# Mutating an antibody against a Vibrio acyltransferase

The target was the RTX toxin-activating lysine-acyltransferase of Vibrio, or possibly one domain of it.

Target sequence: MTLSSQKELSSRGTTSSQNTVSNSINDIYYKLGCVIAILSHNNKEIDITQFDVLNKILPAIRMDNIFVCFNKNNHPVAFFIWKKVDLDTPETVVSALTNWHHYLGWKEGEHYLVTHFVSNSECKIDSVKKFMASAFFPGDIISYLGKKGNIKVREVSHVS

Starting antibody Fv: VH: EVQLVESGGGLVQPGGSLRLSCAASGFTLSKYWMSWVRQAPGKGLEWVANIYHKDGSTYYLDSLKGRFTISRDNAKNSLYLQMNSLRAEDTAVYYCARVVTLRTVRGNPWGQGTLVTVSS VL: DIQMTQSPSSLSASVGDRVTITCRASQGIGSWVAWYQQKPGKAPKLLLYAVDNLLSGVPSRFSGSGSGTDFTLTISSLQPEDFATYYCQQYYKGTTTFGQGTKVEIK

The two are predicted to dock like this:
């Protein structure tokens, strides 16, 4: 940390906390560690490469478009990544699936696209419930990629 | 209640012009892709034109480009189709509809159609 | 314009039969296909979009499959109310062209 950074941090801390996504380096490394732990536990069923981590997952962490689920012992057991984008046309869906580094590709729009869901198999149902309760209201529309690469569309249900 | 109601159809001679209207109620037309689709008597559906709600871009069936113009009036919540240089093969029922998107999970409204007859 | 070619143009089947209708695009259109049902004198009714997303209120006997250029609508157990003409539609890049239709008649 430089002297210039210390002065700017004091001023930036007041303004930046209101207008930026979470980008604390400690939070980023924490969430990345959670992701790696989950991927390591599930390596047999996961086709997520080092390229995907650097170019898709890390941008999601930086934009705070990630939700990590923990078990009762505070171990990370699942993560979800989404984009809030304009999904009104095939072109915007393609852009959402290919544009991972530009901030407008994460926050601009009214539709939710879940791009990643990885869970320990024993925690899958509970993790989906926690994510849906945390990220959405009943009646919201979400989209995600099915196993064959096709887009699936669901309305968030009322879950008590 | 979501509704689309077409009007402005009728009998017209070849070479003539006609303007179709589609009044939308129960939703804001300017938030959706909108479409005109036609169906000649006893024939299949034929897409005519689309208008994209966000930038106003328009798209036409190639054979109709230059003769037909899709437009909208957001203040009146209405969609229009201007048809010029009409030919006998333009005889059809003309429907307005919302274009299919991922928002369609909640419905895909169509109007009941308006008949255009082009005959000498 | 993207051409959508349906097959067959018509078919006859009995109540309870499995019915399959195919649609081929003249170029790759990803998953951006919709299927409609139209009964005489009525506006078309959307059944499926994005290959296999069923519209609310559409019976689960309707299903879709395919990707790229080749797409299929399947009715797993034909019912008397399924007598209609069926259309595929692409909605890939701003144009939304239809197939020529498949008339399904119940024996």
């Amino acid at each position: 940390m430089t002297l210039s950074s210390q002065k700017e941090l004091s001023s930036r801390g007041t303004t930046s906390s209101q207008n930026t996504v979470s980008n604390s380096i400690n939070d980023i490394y924490y969430k990345l560690g959670c992701v790696i732990a989950i991927l390591s536990h599930n390596n047999k069923e996961i086709d997520i490469t080092q390229f995907d981590v650097l170019n898709k997952i890390l941008p999601a962490i930086r934009m705070d478009n990630i939700f990590v689920c923990f078990n009762k012992n505070n171990h990370p057991v699942a993560f979800f990544i989404w984009k809030k984008v304009d999904l009104d046309t095939p072109e915007t869906v393609v852009s959402a699936l290919t544009n991972w580094h530009h901030y407008l590709g994460w926050k601009e729009g009214e539709h939710y696209l879940v791009t990643h869901f990885v869970s320990n198999s024993e925690c899958k149902i509970d993790s989906v419930k926690k994510f849906m309760a945390s990220a959405f209201f009943p009646g919201d529309i979400i989209s995600y990629l099915g196993k064959k690469g096709n887009i699936k569309v669901r309305e968030v249900s009322h879950v008590s | 209640e979501v509704q689309l109601v077409e009007s402005g159809g009728g009998l017209v001679q070849p070479g003539g012009s006609l303007r179709l209207s589609c009044a939308a109620s129960g939703f804001t037309l300017s938030k959706y892709w909108m479409s005109w689709v036609r169906q000649a008597p006893g024939k299949g559906l034929e897409w005519v034109a689309n208008i994209y709600h966000k930038d106003g871009s328009t798209y036409y069936l190639d054979s109709l480009k230059g003769r037909f113009t899709i437009s909208r009036d957001n203040a009146k919540n209405s969609l229009y189709l201007q048809m010029n240089s009409l030919r006998a093969e333009d005889t059809a029922v003309y429907y307005c509809a919302r274009v299919v998107t991922l928002r369609t999970v909640r419905g895909n409204p169509w109007g009941q159609g308006t008949l255009v007859t082009v005959s000498s | 314009d993207i051409q959508m070619t349906q097959s067959p143009s018509s078919l006859s089947a009995s109540v309870g039969d499995r019915v399959t209708i195919t649609c081929r695009a003249s170029q790759g259109i990803g998953s951006w296909v919709a299927w409609y049902q139209q009964k005489p004198g009525k506006a078309p009714k959307l059944l499926l979009y994005a290959v296999d997303n069923l519209l609310s209120g559409v019976p689960s006997r309707f299903s879709g499959s395919g990707s790229g250029t080749d797409f299929t609508l399947t009715i797993s157990s034909l019912q008397p109310e399924d007598f209609a003409t069926y259309y595929c539609q692409q909605y890939y890049k701003g144009t939304t062209t239809f197939g020529q239709g498949t008339k399904v008649e119940i024996k």

The site comprised an acidic loop from Asp86 to Thr89, a helix bearing Pro90, Glu91 and Val93, and strands carrying His111, Gly139, Ile141 and Asn150 through Glu155. Antibody residues are marked heavy or light, and all others belong to the target. Numbering runs sequentially along each chain, without an antibody scheme.

Each candidate was made from the template, the best design so far, and compared with it. All structures and binding outcomes here were computed, not measured.

## Arginine in place of heavy Thr101, lysine in place of heavy Leu102, leucine in place of heavy Arg106

In CDR-H3, the threonine had touched Asp88, and the leucine Leu87, Ile151 and Val153. The original arginine had reached Gly139, Ile141 and Glu155.

In this model, the mutations appeared to leave the antibody far worse at binding. No reliable pose emerged, but putting a charge among hydrophobic side chains was plausibly costly.

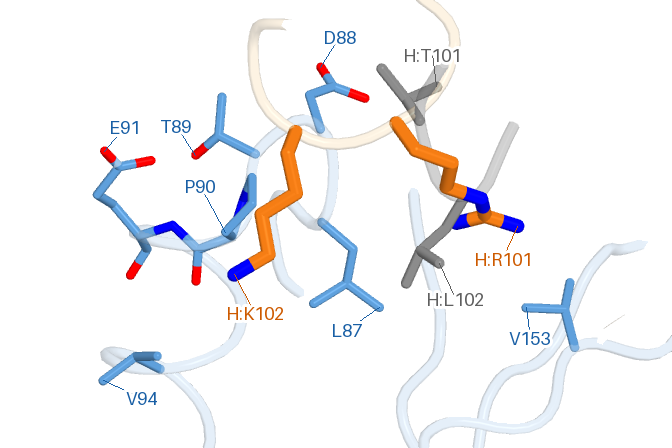
Heavy Lys102 and heavy Arg101 (orange, old side chains gray) are overlaid on the earlier pose near target Leu87, Asp88 and Val153 (blue). Throughout, dashed lines are the polar contacts of just the one model drawn; a bond that most other predictions lack is treated as absent in the text.

## Arginine in place of heavy Tyr52, leucine in place of heavy Arg103

Heavy Tyr52, in CDR-H2, had rested against Thr89. Heavy Arg103, in CDR-H3, had formed salt bridges with Asp88 and Glu110 and hydrogen-bonded to His111.

Relative to the template, predicted affinity was raised, and both mutations were carried forward. The new arginine hydrogen-bonded to Thr89, the leucine nestled against Leu87, Asp88, His111 and Ile141, and heavy Leu102 gained a backbone hydrogen bond with Leu87. Nonpolar packing may have outweighed the salt bridges, whose charges must shed water to pair.

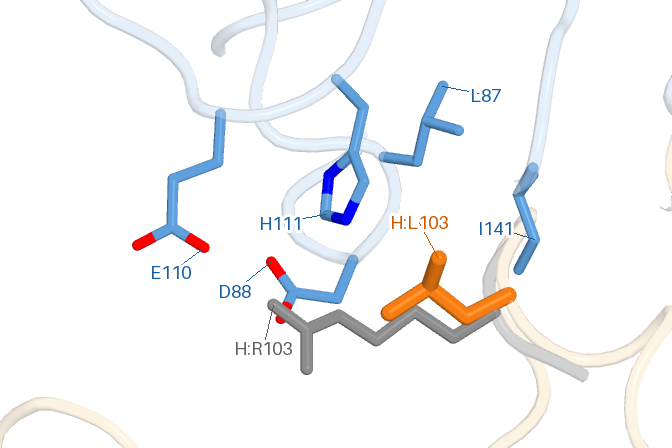
Leucine in place of heavy Arg103 is shown with Leu87, Asp88, Glu110, His111 and Ile141.

## Lysine in place of heavy Arg52, proline in place of heavy Leu103, alanine in place of light Tyr49

The arginine had bonded to Thr89, the leucine had covered the His111 patch, and the framework tyrosine had touched Val153.

Here the mutations sharply lowered predicted binding. Proline retained most of the leucine's contacts, but lysine only grazed Asp88 and alanine made no lasting contact. Heavy Leu102 lost its hold on Leu87 and Val153, perhaps because proline constrained the loop.

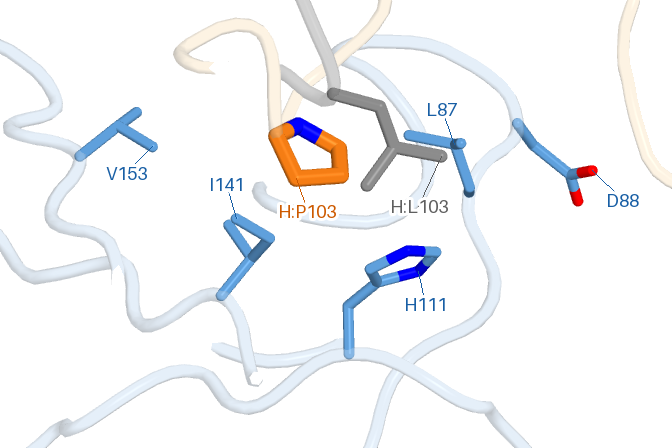
Proline in place of heavy Leu103 appears beside Leu87, His111 and Ile141.

## Phenylalanine in place of heavy Leu103, arginine in place of light Trp32

The leucine had lain against His111 and its neighbours, while the CDR-L1 tryptophan had covered Pro90, Val93, Val94 and Ile151.

What this pair produced was much weaker predicted binding, without a dependable pose. Arginine was probably a poor substitute for a broad ring on a nonpolar surface.

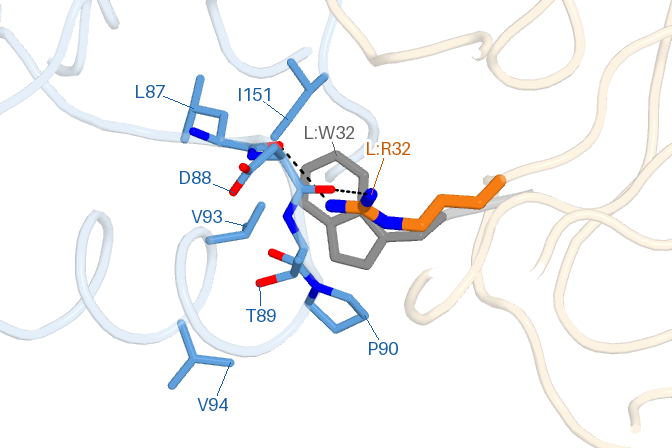
Arginine in place of light Trp32 is drawn with Pro90, Val93, Val94 and Ile151.

## Lysine in place of heavy Thr101, threonine in place of heavy Arg106

Heavy Thr101 had touched Asp88, while heavy Arg106 had leaned on Ile141 and hydrogen-bonded to the Gly139 backbone.

With these mutations, the modelled complex seemed more loosely bound. Lysine bonded to the Asp88 backbone, but the pose shifted and heavy Trp33 lost its own bond there. The new threonine, likely too short, made no steady contact.

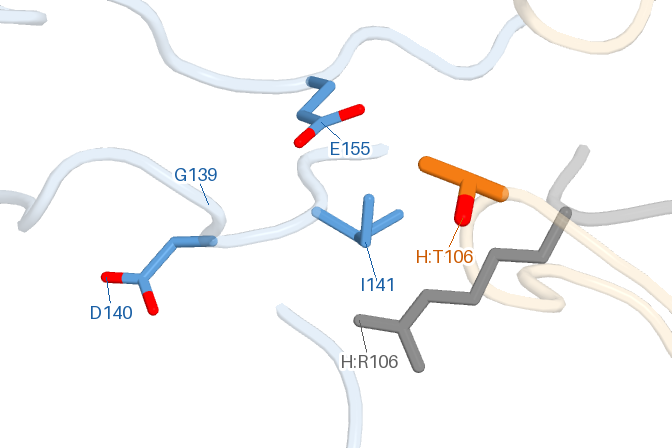
Threonine in place of heavy Arg106 is shown with Gly139, Ile141 and Glu155.

## Valine in place of heavy Leu102, glutamine in place of light Asn53

The leucine had spanned Leu87, Ile151 and Val153. The CDR-L2 asparagine had hydrogen-bonded to the backbone of Ile151 and Val153.

Should the antibody carry both mutations, its affinity was predicted to fall. In a shifted pose, valine met Leu87, His111 and Val153, while glutamine merely brushed Ile151 and Lys152. Hydrogen bonds need precise geometry, which one extra methylene may have spoiled.

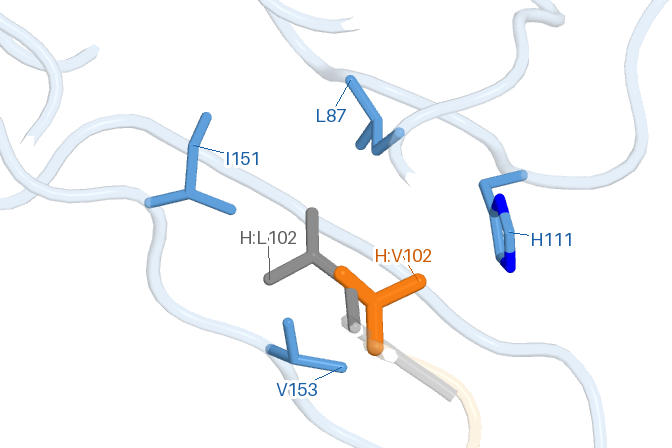
Valine in place of heavy Leu102 appears with Leu87, His111, Ile151 and Val153.

## Phenylalanine in place of heavy Leu102, tryptophan in place of heavy Arg106, isoleucine in place of light Tyr92

The leucine had occupied the Leu87 patch and the arginine had held Gly139 and Ile141. The CDR-L3 tyrosine had skimmed Pro90 and Glu91.

In this model, the trio appeared to leave the antibody much worse at binding. Its placement was uncertain, so crowding by two large rings in CDR-H3 remained a guess.

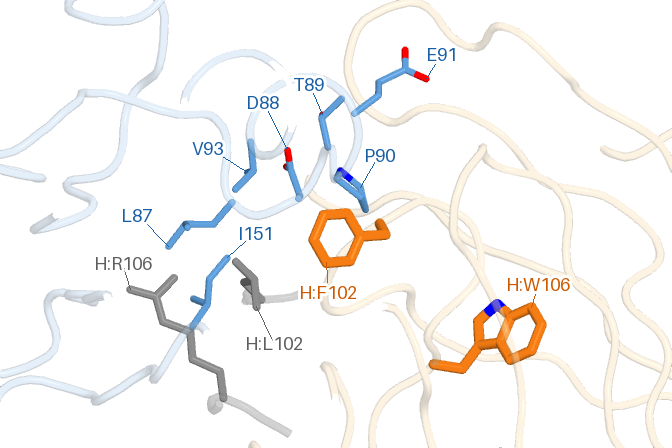
Heavy Phe102 and heavy Trp106 are overlaid on the earlier pose, with Leu87, Val93 and Ile151.

## Asparagine in place of heavy Arg106, valine in place of light Trp32, tryptophan in place of light Tyr49

The arginine had reached Gly139 and Ile141, the original tryptophan the helix and Ile151, and the tyrosine Val153.

Relative to the template, computed affinity was greatly lowered, and no trustworthy pose remained. Shortening two contacting side chains may have removed too much support.

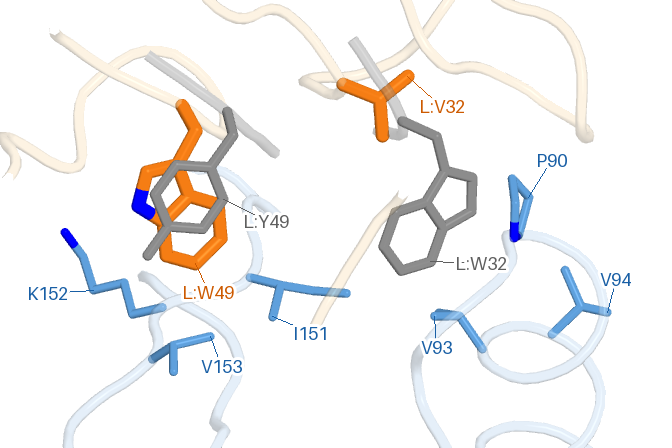
Light Val32 and light Trp49 are shown with Pro90, Val93, Ile151 and Val153.

## Tyrosine in place of heavy Arg52, histidine in place of heavy Leu103, tyrosine in place of light Trp32

The outgoing residues had contacted Thr89, the His111 patch and the helix, respectively.

Here the mutations lowered predicted binding steeply, leaving no credible pose. The starting antibody had accommodated heavy Tyr52, so suspicion fell on the more polar histidine or the smaller light-chain ring.

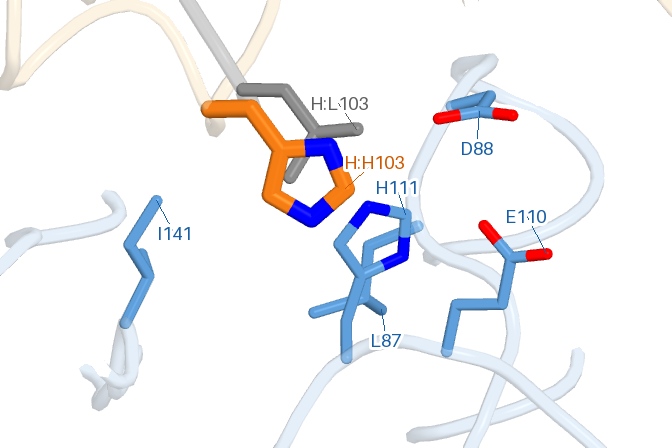
Histidine in place of heavy Leu103 appears with Leu87, Glu110, His111 and Ile141.

## Isoleucine in place of heavy Val105, asparagine in place of light Ser31

The CDR-H3 valine had lain against Ile141, Val153, Arg154 and Glu155. The CDR-L1 serine had lacked a regular partner.

What these mutations produced was essentially unaltered predicted binding, and the template stayed. Isoleucine met the same residues and asparagine only grazed Gly149 through Ile151, apparently adding little.

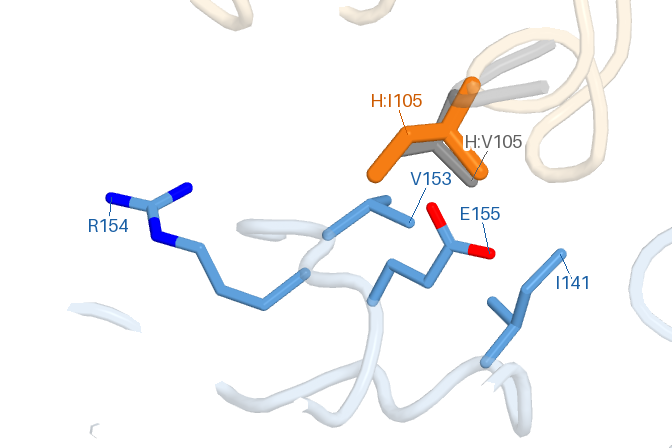
Isoleucine in place of heavy Val105 is drawn with Ile141, Val153, Arg154 and Glu155.

## Alanine in place of light Tyr49, proline in place of light Lys93

The tyrosine had rested on Val153, and the CDR-L3 lysine had brushed Glu91.

With this pair, the modelled complex seemed more loosely bound. Proline met Pro90, but alanine again fell short of Val153, suggesting that the framework ring was useful.

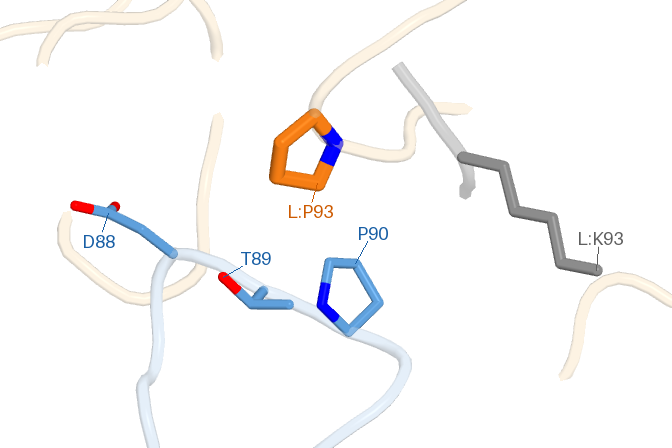
Proline in place of light Lys93 appears near Asp88, Thr89 and Pro90, with the old antibody overlaid on the new pose.

## Tyrosine in place of heavy Arg52, proline in place of light Gly30, phenylalanine in place of light Tyr91

The arginine had hydrogen-bonded to Thr89. The CDR-L1 glycine had made no consistent contact, and the CDR-L3 tyrosine had scarcely reached Pro90.

Should the antibody carry all three, its affinity was predicted to rise, and this candidate became the template. The restored tyrosine lay against Asp88 and Thr89, proline against Pro90, and phenylalanine against Thr89 and Pro90. Closer packing where loop meets helix probably offset CDR-H3 contacts lost at Leu87 and Asp88, though no single mutation could be credited.

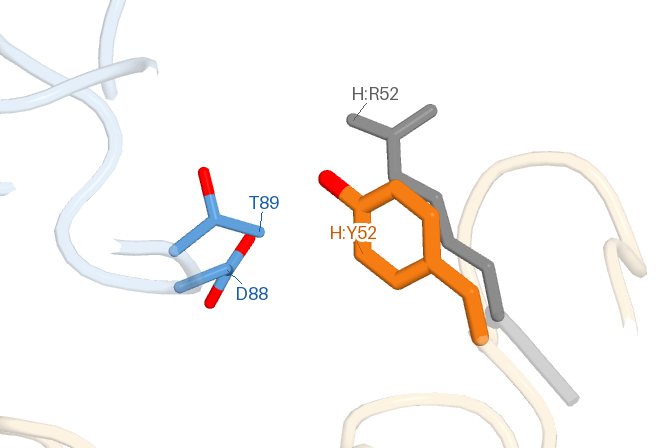
Tyrosine in place of heavy Arg52 is shown with Asp88 and Thr89.

## Phenylalanine in place of heavy Leu102, leucine in place of light Phe91

Heavy Leu102 had touched Leu87, Ile151 and Val153, and light Phe91 had covered Thr89 and Pro90.

In this model, the exchange appeared to leave the antibody worse at binding. The new phenylalanine added Val93, while the new leucine met only Pro90. Reaching farther on one side apparently failed to repay losing Thr89 on the other.

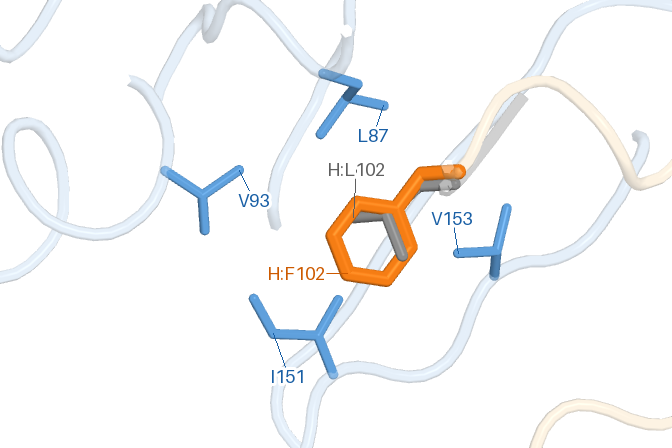
Phenylalanine in place of heavy Leu102 appears with Leu87, Val93, Ile151 and Val153.

## Serine in place of heavy Leu102, leucine in place of light Tyr49

Both old residues had pressed on Val153, the leucine also on Leu87 and Ile151.

Relative to the template, predicted affinity was lowered. Both replacements made only glancing contacts, probably leaving this hydrophobic patch poorly covered.

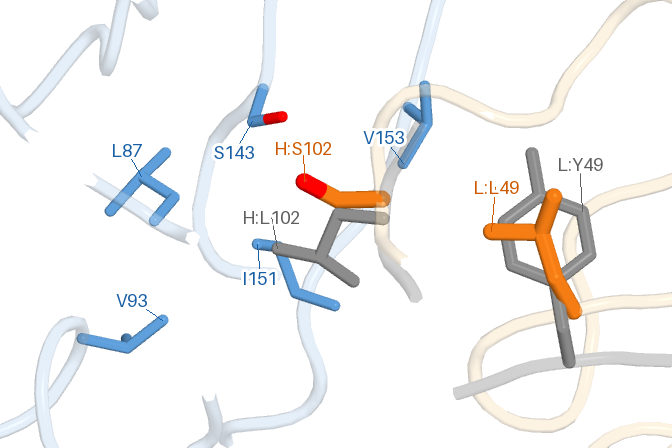
Heavy Ser102 and light Leu49 are drawn with Leu87, Ser143, Ile151 and Val153.

## Leucine in place of light Pro30, arginine in place of light Phe91

Both rings had rested against Pro90, the phenylalanine also against Thr89.

Here the mutations lowered predicted binding. Arginine still touched Pro90 and bonded to the Asp88 backbone, but leucine only skimmed Val94, and light Trp32 lost Asp88 and Thr89. The added hydrogen bonding seemingly could not replace that packing.

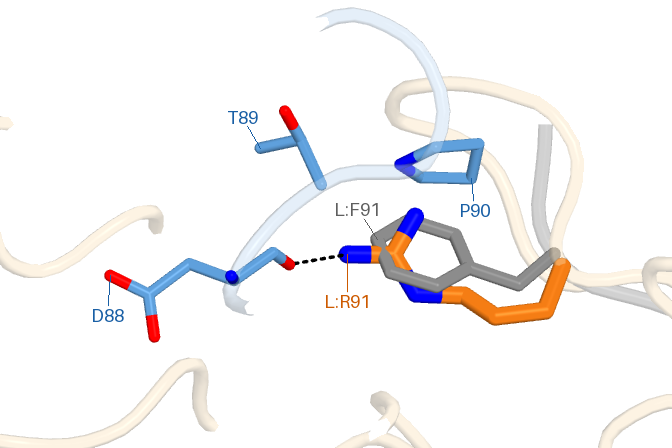
Arginine in place of light Phe91 is shown with Asp88, Thr89 and Pro90.

## Valine in place of heavy Thr101, phenylalanine in place of heavy Leu103

The threonine had contacted Asp88, and the leucine His111 and Ile141.

What the pair produced was weaker predicted binding. Phenylalanine added Leu87, but valine hardly reached Asp88 and heavy Tyr52 lost Thr89. Threonine's hydroxyl may have better suited the acidic loop.

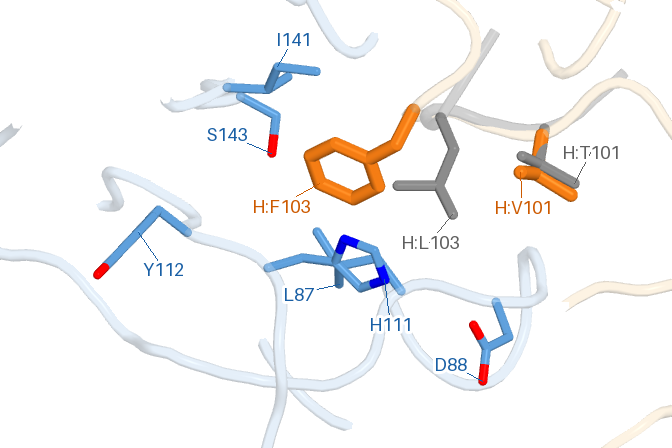
Heavy Phe103 and heavy Val101 appear with Leu87, Asp88, His111 and Ile141.

## Isoleucine in place of heavy Leu103, tyrosine in place of light Phe91

The leucine had touched His111 and Ile141, and the phenylalanine Thr89 and Pro90.

With these mutations, the modelled complex seemed far more loosely bound. Isoleucine added Leu87 and Asp88, but tyrosine only grazed Pro90, light Pro30 lost it, and light Trp32 left Asp88 and Thr89. The hydroxyl may have disturbed this cluster, although earlier templates had tolerated it, so the size of the drop was not fully explained.

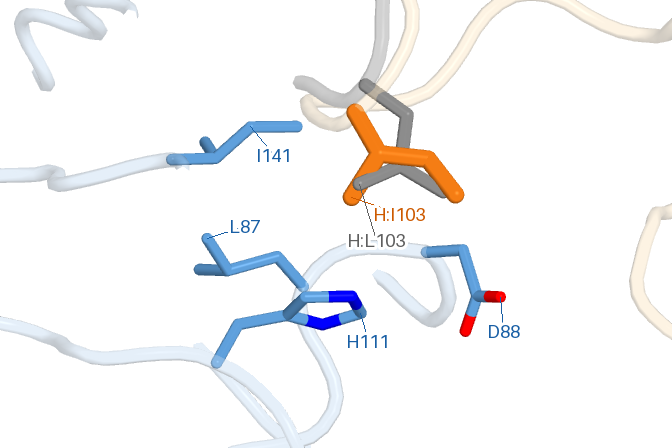
Isoleucine in place of heavy Leu103 is drawn with Leu87, Asp88, His111 and Ile141.

## The resulting antibody and what the predictions favored

The best design carried leucine in place of heavy Arg103, proline in place of light Gly30 and phenylalanine in place of light Tyr91, with heavy Tyr52 restored. Its predicted binding was far better than the starting antibody's, and its interface was modelled with moderate confidence.

Final sequence: VH: EVQLVESGGGLVQPGGSLRLSCAASGFTLSKYWMSWVRQAPGKGLEWVANIYHKDGSTYYLDSLKGRFTISRDNAKNSLYLQMNSLRAEDTAVYYCARVVTLLTVRGNPWGQGTLVTVSS VL: DIQMTQSPSSLSASVGDRVTITCRASQGIPSWVAWYQQKPGKAPKLLLYAVDNLLSGVPSRFSGSGSGTDFTLTISSLQPEDFATYYCQQFYKGTTTFGQGTKVEIK

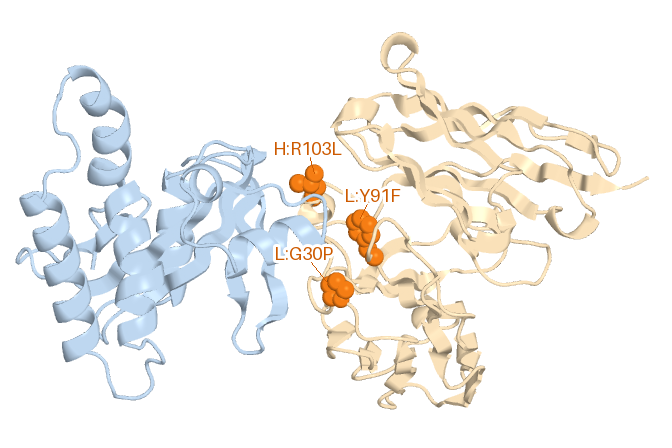
The whole complex shows the target in pale blue, the antibody in pale orange and the mutated side chains as orange spheres.

The predictions favored rings around Asp88, Thr89 and Pro90, supplied by heavy Trp33, heavy Tyr52, light Pro30, light Trp32 and light Phe91. Over Leu87 and the strands, they favored medium-sized aliphatic side chains, namely leucine at heavy 102 and 103 and valine or isoleucine at heavy 105, alongside light Tyr49.

Polar partners completed the interface. Heavy Lys54 paired with Asp86 and Asp88, heavy Thr101 sat beside Asp88, heavy Arg106 reached Gly139 and Glu155, light Asp52 paired with Lys152, and light Asn53 bonded to the strand backbone.

Because mutations came in groups, lessons about single positions remained inferences. Within that limit, the predictions argued against resizing heavy Leu102 or making it polar, replacing heavy Arg106, light Trp32 or light Tyr49, and gaining a contact at the expense of packing around Thr89 and Pro90.